A cysteine near the start of the target's chain lies on a β-strand among several isoleucines, on the sheet that this 71-residue minibinder covers with two helices. The target is holo-[acyl-carrier-protein] synthase from Bacillaceae. All structures and outcomes here come from computation, and none has been measured in an experiment.

Target sequence: MIFGCGIDIQEINTIKNIIEKYGERFLTKIYTPGEISYCKRKANYHSYAARWAVKEALFKALGTGIRKKSQFKEAEVVLDPQGKPEISVTGATEEFIQKENLSICVSISHSGNYVVGQVILFFK

Starting binder: MEATLTVKNPVTGKEIKLTVEYPEGDTLQAVIKLLNAQAEELEKIPDGKEAKAVAKEFNKGLKKLIKKLNS

Computed backbone of the complex, before any changes:
């Protein structure tokens, strides 16, 4: 049974402009240290855009919205051994997912200037 | 079985209709297929602002469809 789903699309240049305008302090409010490390190694903005799109999709799937941008740090996009994206959650987001006994399915796709993030939340 | 999602592009006014087939009782598969189909449609839209507006419509429509499929 499916709890919810979310889809978000991000233009890479929009994410680039936000990061360039607000700098490292903004990055550390939105992205986990692991995500920052990964995205810096990739040396491009589409990895940042992908994580933003997936996080937006996650909170859309939860149906609660984002009360503060710091809630984005409660989700970390990580890669499994085969390079597929997954989400690890902490804080209030983790508590809700555990309380509702949910599993998370994540997809990232790229096309030119865009990244599409998709999340499905389903009951265990 | 078939699941159909229909939305209107709020910028162009054009209708987008997505139909997927899935095994009876496998609503997760239906939603996965519809999300993939939505991504393909969004990739056809070169304007990011238009694509985001359409993605919002897809998200609203898919939430309604999930409630129907779960009932």
């Amino acid at each position: 049974m499916i709890f919810g789903c979310g889809i978000d699309i991000q233009e890479i240049n929009t994410i680039k402009n936000i990061i360039e305008k607000y700098g490292e302090r903004f990055l550390t409010k939105i992205y986990t240290p692991g995500e920052i490390s990964y995205c810096k190694r990739k040396a491009n903005y589409h990895s940042y855009a992908a994580r933003w799109a997936v996080k937006e999709a996650l909170f859309k799937a939860l149906g609660t919205g984002i009360r503060k941008k710091s809630q984005f740090k409660e989700a970390e996009v990580v890669l499994d051994p085969q390079g597929k994206p997954e989400i690890s959650v902490t804080g209030a987001t983790e508590e809700f997912i555990q309380k509702e006994n949910l599993s998370i399915c994540v997809s990232i796709s790229h096309s030119g200037n865009y990244v599409v993030g998709q999340v499905i939340l389903f009951f265990k | 079985m078939e699941a159909t999602l229909t939305v209107k592009n709020p910028v162009t006014g054009k209708e987008i209709k997505l139909t997927v087939e899935y095994p009876e009782g496998d609503t997760l598969q239906a939603v996965i297929k519809l999300l993939n189909a939505q991504a393909e449609e969004l990739e056809k839209i070169p304007d990011g602002k238009e694509a985001k507006a359409v993605a919002k419509e897809f998200n609203k429509g898919l939430k309604k469809l999930i409630k129907k499929l779960n009932s």

The binder's first helix lays L28, V31, I32 and L35 around the target's I120, while its second brings L62 and I66 against that cysteine, C5. Each variant is compared with the template, the best design so far, which is initially the starting binder.

The first substitution is N to V at position 70, where the second helix ends and the asparagine rests on the target's M1 and hydrogen-bonds to the backbone of I2. Computed binding goes down sharply, and the variant cannot be placed reliably on the target. Valine has no polar group to offer that backbone and is a poor helix former, either of which may contribute.

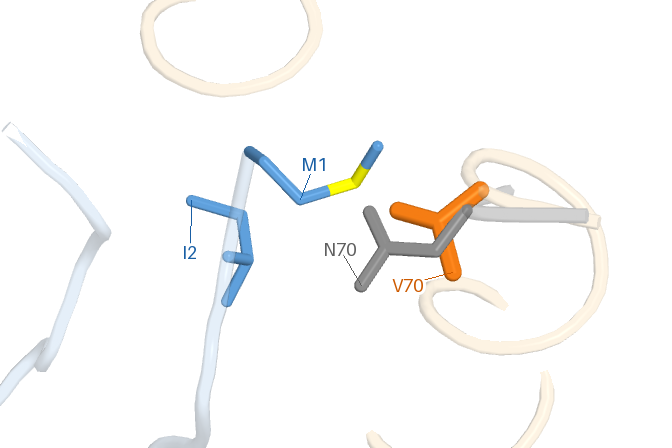
N to V at position 70 beside the target's M1 and I2, with the old side chain gray, the new one orange and target residues blue. Only one of the repeated predictions is pictured each time, with dashes for its possible hydrogen bonds; the description keeps to bonds found in a majority of the models.

Farther back along that helix, A to L at position 55 replaces an alanine that only grazes the target's I7 and I9. This is predicted to impair binding. The leucine does reach I7, D8 and I9, and the binder's I32 picks up the target's C105. The added contacts do not explain the loss, though a bulky side chain here may keep the helix from settling onto the strand.

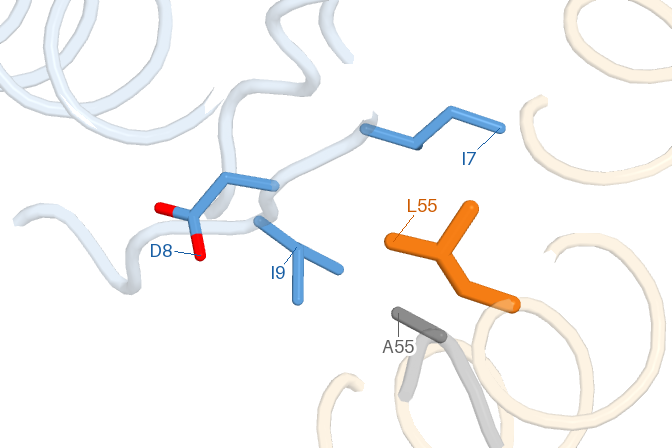
A to L at position 55, with the target's I7, D8 and I9.

N to E at position 70 puts an acid in place of the amide that meets the target's M1 and I2. Predicted binding is weaker, and the model gives no dependable arrangement for the complex. A carboxylate cannot donate a hydrogen bond as an amide can, so it may be a poor partner for this stretch of backbone.

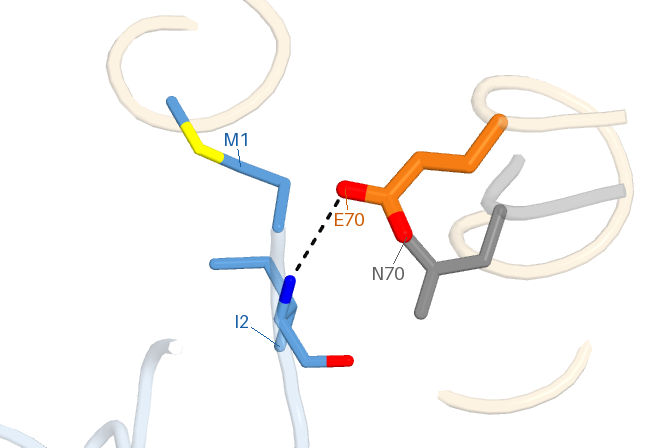
N to E at position 70, with the target's M1 and I2.

On the first helix, L to N at position 28 alters a residue that sits against the target's I2, I120 and F122. The substitution is expected to hurt, and the binder's placement becomes uncertain. All of those neighbors are hydrophobic, so an amide would probably give up water with little in return.

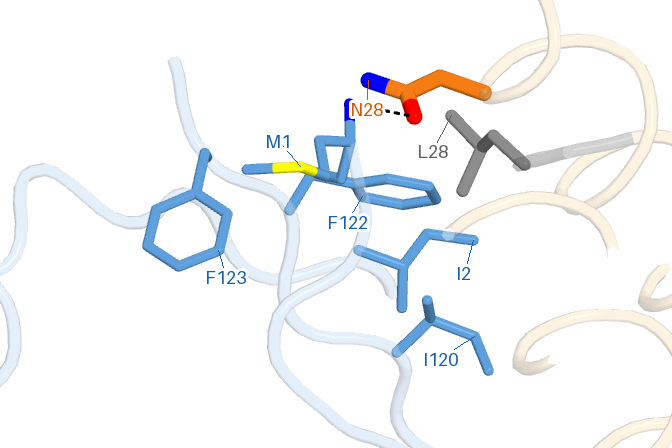
L to N at position 28, with the target's I2, I120, F122 and nearby residues.

The next variant pairs A to G at position 39 with E to D at position 43. The alanine lies just at the reach of the target's S109, V116 and Q118, and the glutamate leans on S111. Computed binding goes down, with no trustworthy pose to inspect. Both replacements are shorter and less favorable in a helix, but their effects cannot be separated.

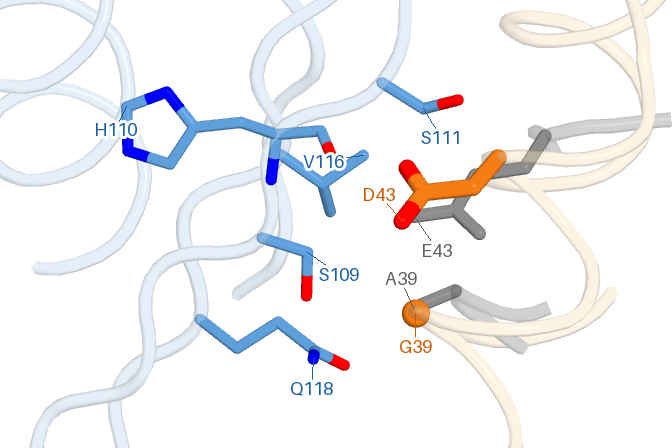
A to G at position 39 and E to D at position 43, with the target's S109, S111, V116 and Q118.

N to H at position 59 changes a second-helix residue that skims the target's C5, G6, I7 and K60. It is predicted to improve binding, and the variant becomes the template. The histidine settles against I7, and the binder's L42 gains contact with the target's I9. The ring plausibly fills space over the strand while remaining polar enough for a site beside a lysine.

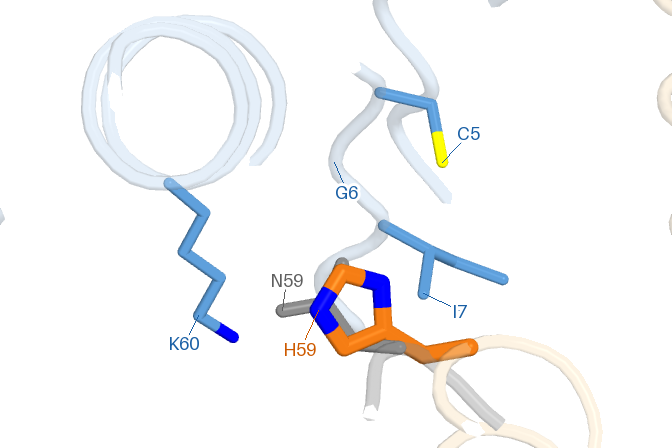
N to H at position 59, with the target's C5, G6, I7 and K60.

At the beginning of the second helix, G to A at position 48 adds a methyl group where the glycine makes only faint contact with the target's E11 and Y114. Predicted binding is much stronger, and the alanine is carried forward. It now nestles against both residues, while the binder's L28 also engages the target's I120. The methyl probably fills a small gap, and alanine may also steady the start of the helix.

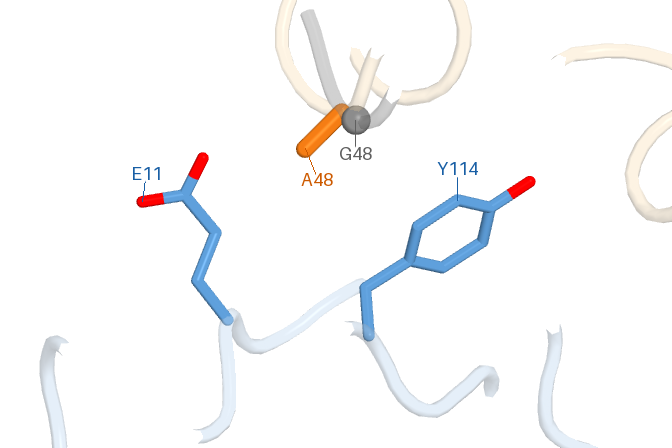
G to A at position 48, with the target's E11 and Y114.

L to Q at position 62 comes together with N to Q at position 70. In the template, the leucine covers the target's C5 and the asparagine bonds to the backbone of I2. Computed binding is essentially unchanged, so the template stays. Q62 still covers C5, and Q70 keeps the backbone bond while touching M1 and I2. The binder's H59 shifts from the target's I7 to K60, and its Q38 loses a hydrogen bond to Q118. Keeping an amide at 70 may be why the pair is tolerated, although opposing effects could be cancelling.

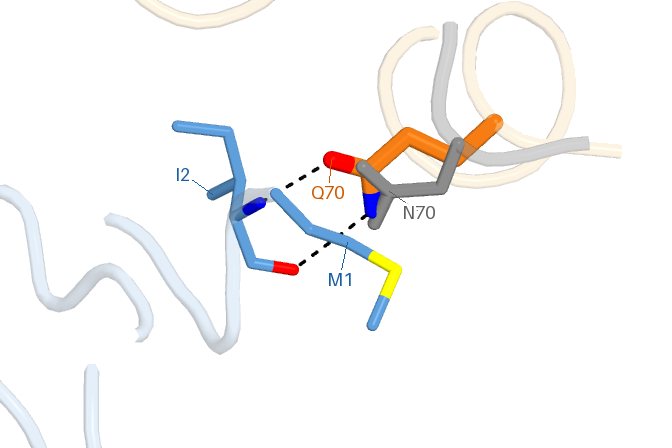
N to Q at position 70, with the target's M1 and I2.

Another variant combines H to N at position 59, restoring the original residue, with L to Q at position 62. The outgoing histidine lies on the target's I7 and the leucine on C5. Together they are expected to help, and both enter the template. N59 now hydrogen-bonds to the backbone of I7 and touches K60, while Q62 remains on C5.

The first helix adjusts too. Its V31 and L35 reach the target's C5 and its N36 bonds to Q118, while hydrogen bonds from L35 and Q38 to Q118, and from L42 to Y114, disappear. Neither substitution can take the credit alone. Since asparagine made only marginal contact in the starting binder, its value seems to depend on its surroundings.

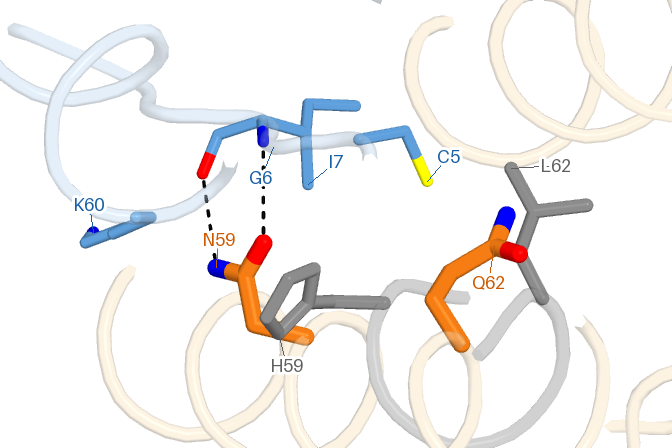
H to N at position 59 and L to Q at position 62, with the target's C5, G6, I7 and K60.

L to Y at position 28 and N to D at position 59 change one residue on each helix. The leucine contacts the target's I2, I120 and F122, and the asparagine holds the backbone of I7 beside K60. The pair is predicted to impair binding severely. Y28 retains only F122, D59 merely brushes C5 and G6, and the binder's A39 and E43 leave the target's V116 as L42 moves onto it. The ring may fit the leucine's niche poorly, and aspartate lacks the amide's hydrogen-bond donor, so either could be responsible.

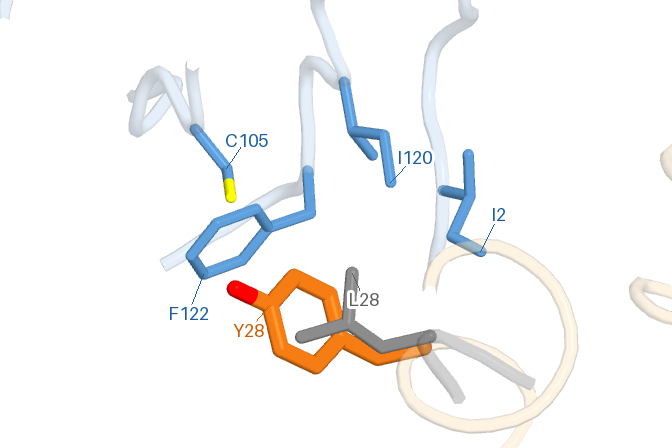
L to Y at position 28, with the target's I2, C105, I120 and F122.

Q to E at position 62 puts a charge on the side chain lying over the target's C5. Computed binding holds about level, and glutamine stays. The glutamate makes the same contact, which suggests that the carbon portion of the side chain matters more than its tip.

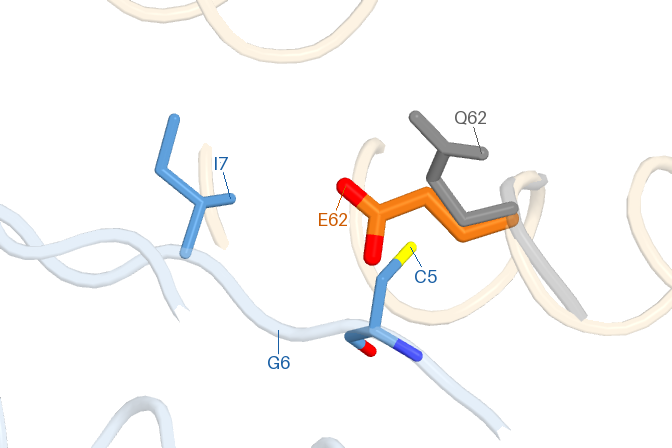
Q to E at position 62, with the target's C5, G6 and I7.

I to M at position 32 is tested with A to I at position 48. The isoleucine at 32 rests on the target's I120, while the alanine touches E11 and bonds through its backbone to Y114. Predicted binding hardly moves, and neither is adopted. M32 stays on I120, and I48 keeps the backbone bond while contacting I9, E11 and Y114. There appears to be room for more than a methyl at 48, but the extra bulk brings no net benefit in this pairing.

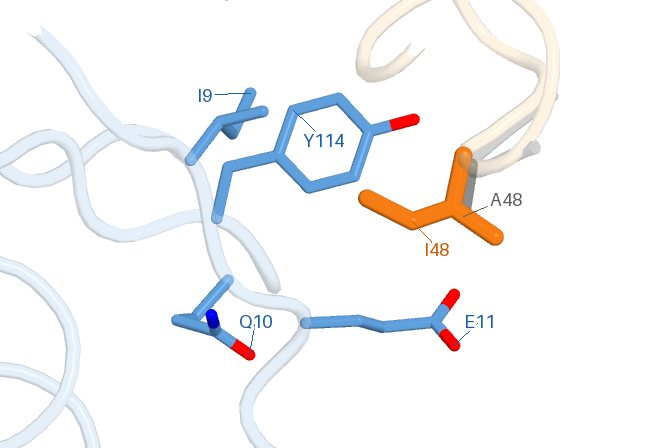
A to I at position 48, with the target's I9, Q10, E11 and Y114.

N to Y at position 70 places an aromatic ring where the asparagine meets the target's M1 and the backbone of I2. This is expected to hurt a great deal. The tyrosine touches both residues and even keeps a hydrogen bond to that backbone, but the binder's L35 and N36 lose the target's Q118. That backbone bond alone seems insufficient, and accommodating the ring may shift the binder elsewhere.

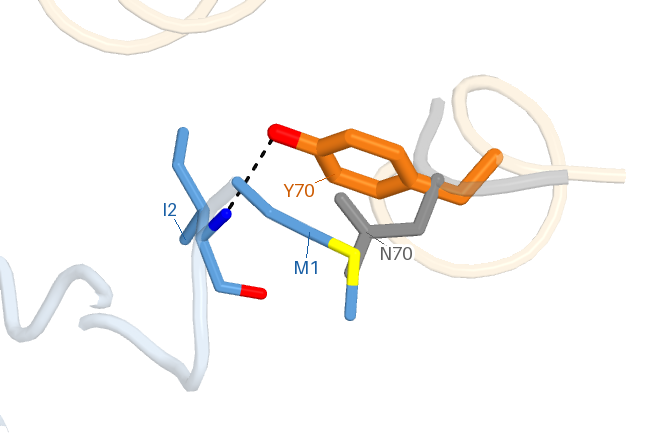
N to Y at position 70, with the target's M1 and I2.

Midway along the first helix, N to Q at position 36 lengthens a residue that hydrogen-bonds to the target's Q118. No appreciable change in binding is predicted, and the template is retained. The glutamine bonds to Q118 through its own backbone instead, and the binder's N59 slips off the target's K60. The exact form of this polar contact seems to matter little.

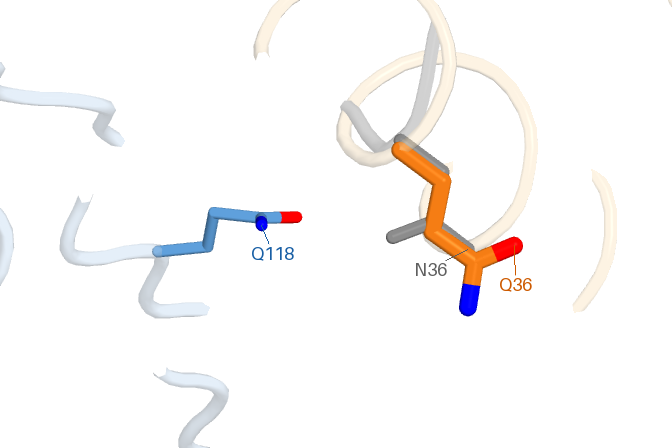
N to Q at position 36, with the target's Q118.

N to G at position 36 removes the side chain from that same partner of the target's Q118. Computed binding stays about where it was, and asparagine remains. The glycine makes almost no contact with Q118, so the hydrogen bond probably adds little, as often happens when water can take a polar partner's place.

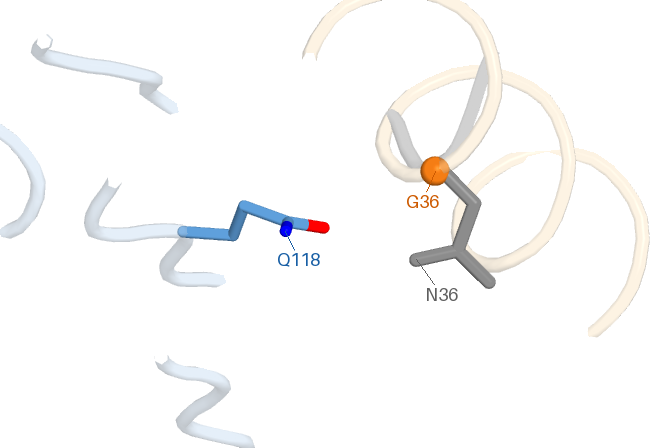
N to G at position 36, with the target's Q118.

In the loop between the helices, D to E at position 47 extends an acid that lies at the fringe of the target's Y114. The substitution is expected neither to help nor to hurt, and it is left out. Glutamate is just as peripheral, consistent with a side chain that mostly faces solvent.

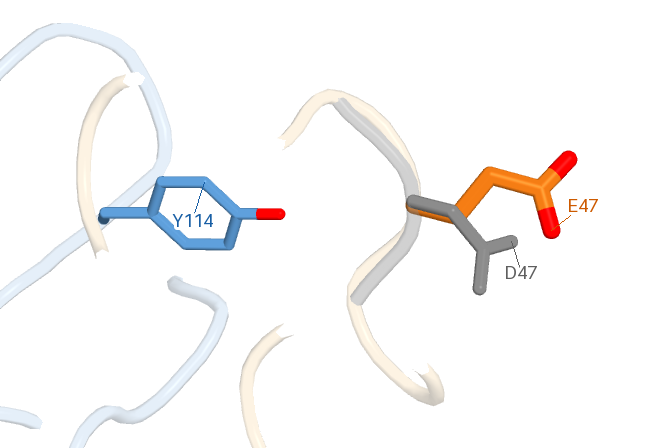
D to E at position 47, with the target's Y114.

A to F at position 39 is combined with Q to E at position 62, where the old residues contact the target's V116 and C5, respectively. Predicted binding is weaker. F39 reaches S109 as well as V116, and E62 stays on C5. Along the first helix, L35 and L42 gain backbone hydrogen bonds but lose the target's C5 and I7, and N36 lets go of Q118. Because E62 alone made little difference, the phenylalanine is the likely cause, perhaps by wedging the helix away from its usual seat.

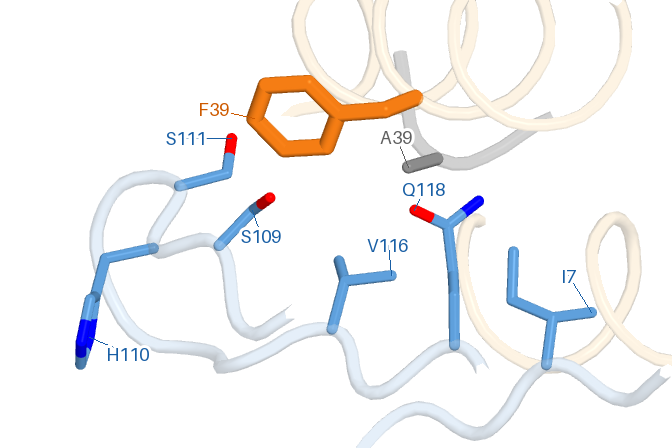
A to F at position 39, with the target's S109, V116, Q118 and nearby residues.

N to L at position 70 swaps the amide at the target's M1 and I2 for a hydrophobic side chain of similar size. Computed binding goes down steeply, and no reliable pose emerges. Leucine suits a helix well, so the missing polar group is a more likely explanation than size or helix stability.

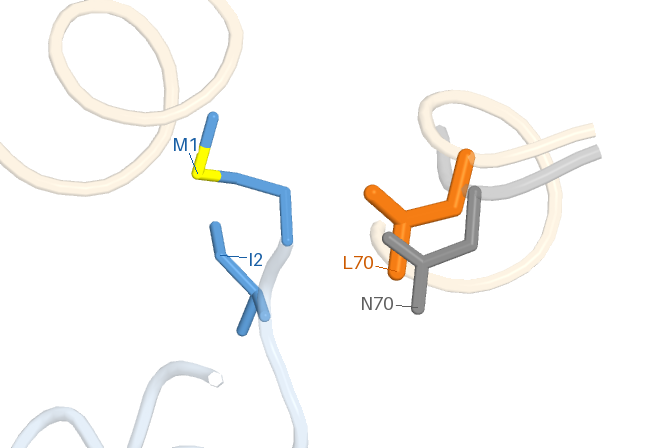
N to L at position 70, with the target's M1 and I2.

The best design overall differs from the start by G to A at position 48 and L to Q at position 62, with position 59 back at asparagine. Its predicted binding is much stronger than the starting binder's, and its interface is modelled with confidence.

Final binder: MEATLTVKNPVTGKEIKLTVEYPEGDTLQAVIKLLNAQAEELEKIPDAKEAKAVAKEFNKGQKKLIKKLNS

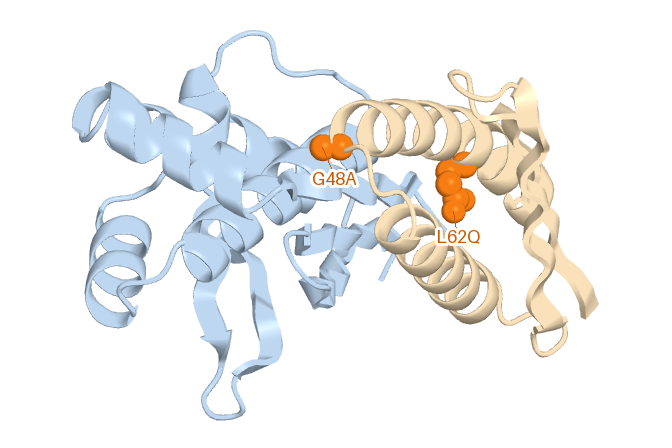
The final complex, with the target pale blue, the binder pale orange and the side chains that differ from the start as orange spheres.

The predictions favor a binder that covers the target's I2, C5, I120 and F122 with aliphatic side chains, supplied here by L28, V31, I32, L35 and I66, and meets I7 and I9 with L42. Leucine is preferred at 28, where asparagine fares worse, as does a variant containing tyrosine. Alanine at 48, against the target's E11 and Y114, gives the largest predicted gain and is clearly preferable to glycine.

Near the target's exposed backbone, the predictions favor neutral polar groups. Position 70 does best with an amide for the backbone of I2, asparagine or possibly glutamine, and aliphatic, aromatic and acidic replacements are best avoided. At 59, asparagine reaches the backbone of the target's I7 when paired with Q62, while histidine does better in the starting context.

Position 62 accepts glutamine or glutamate over the target's C5, and positions 36 and 47 tolerate the changes tried. Alanine is favored at 39 and 55, where larger side chains reach more of the target yet come with weaker predicted binding, and shortening 39 and 43 together is also disfavored.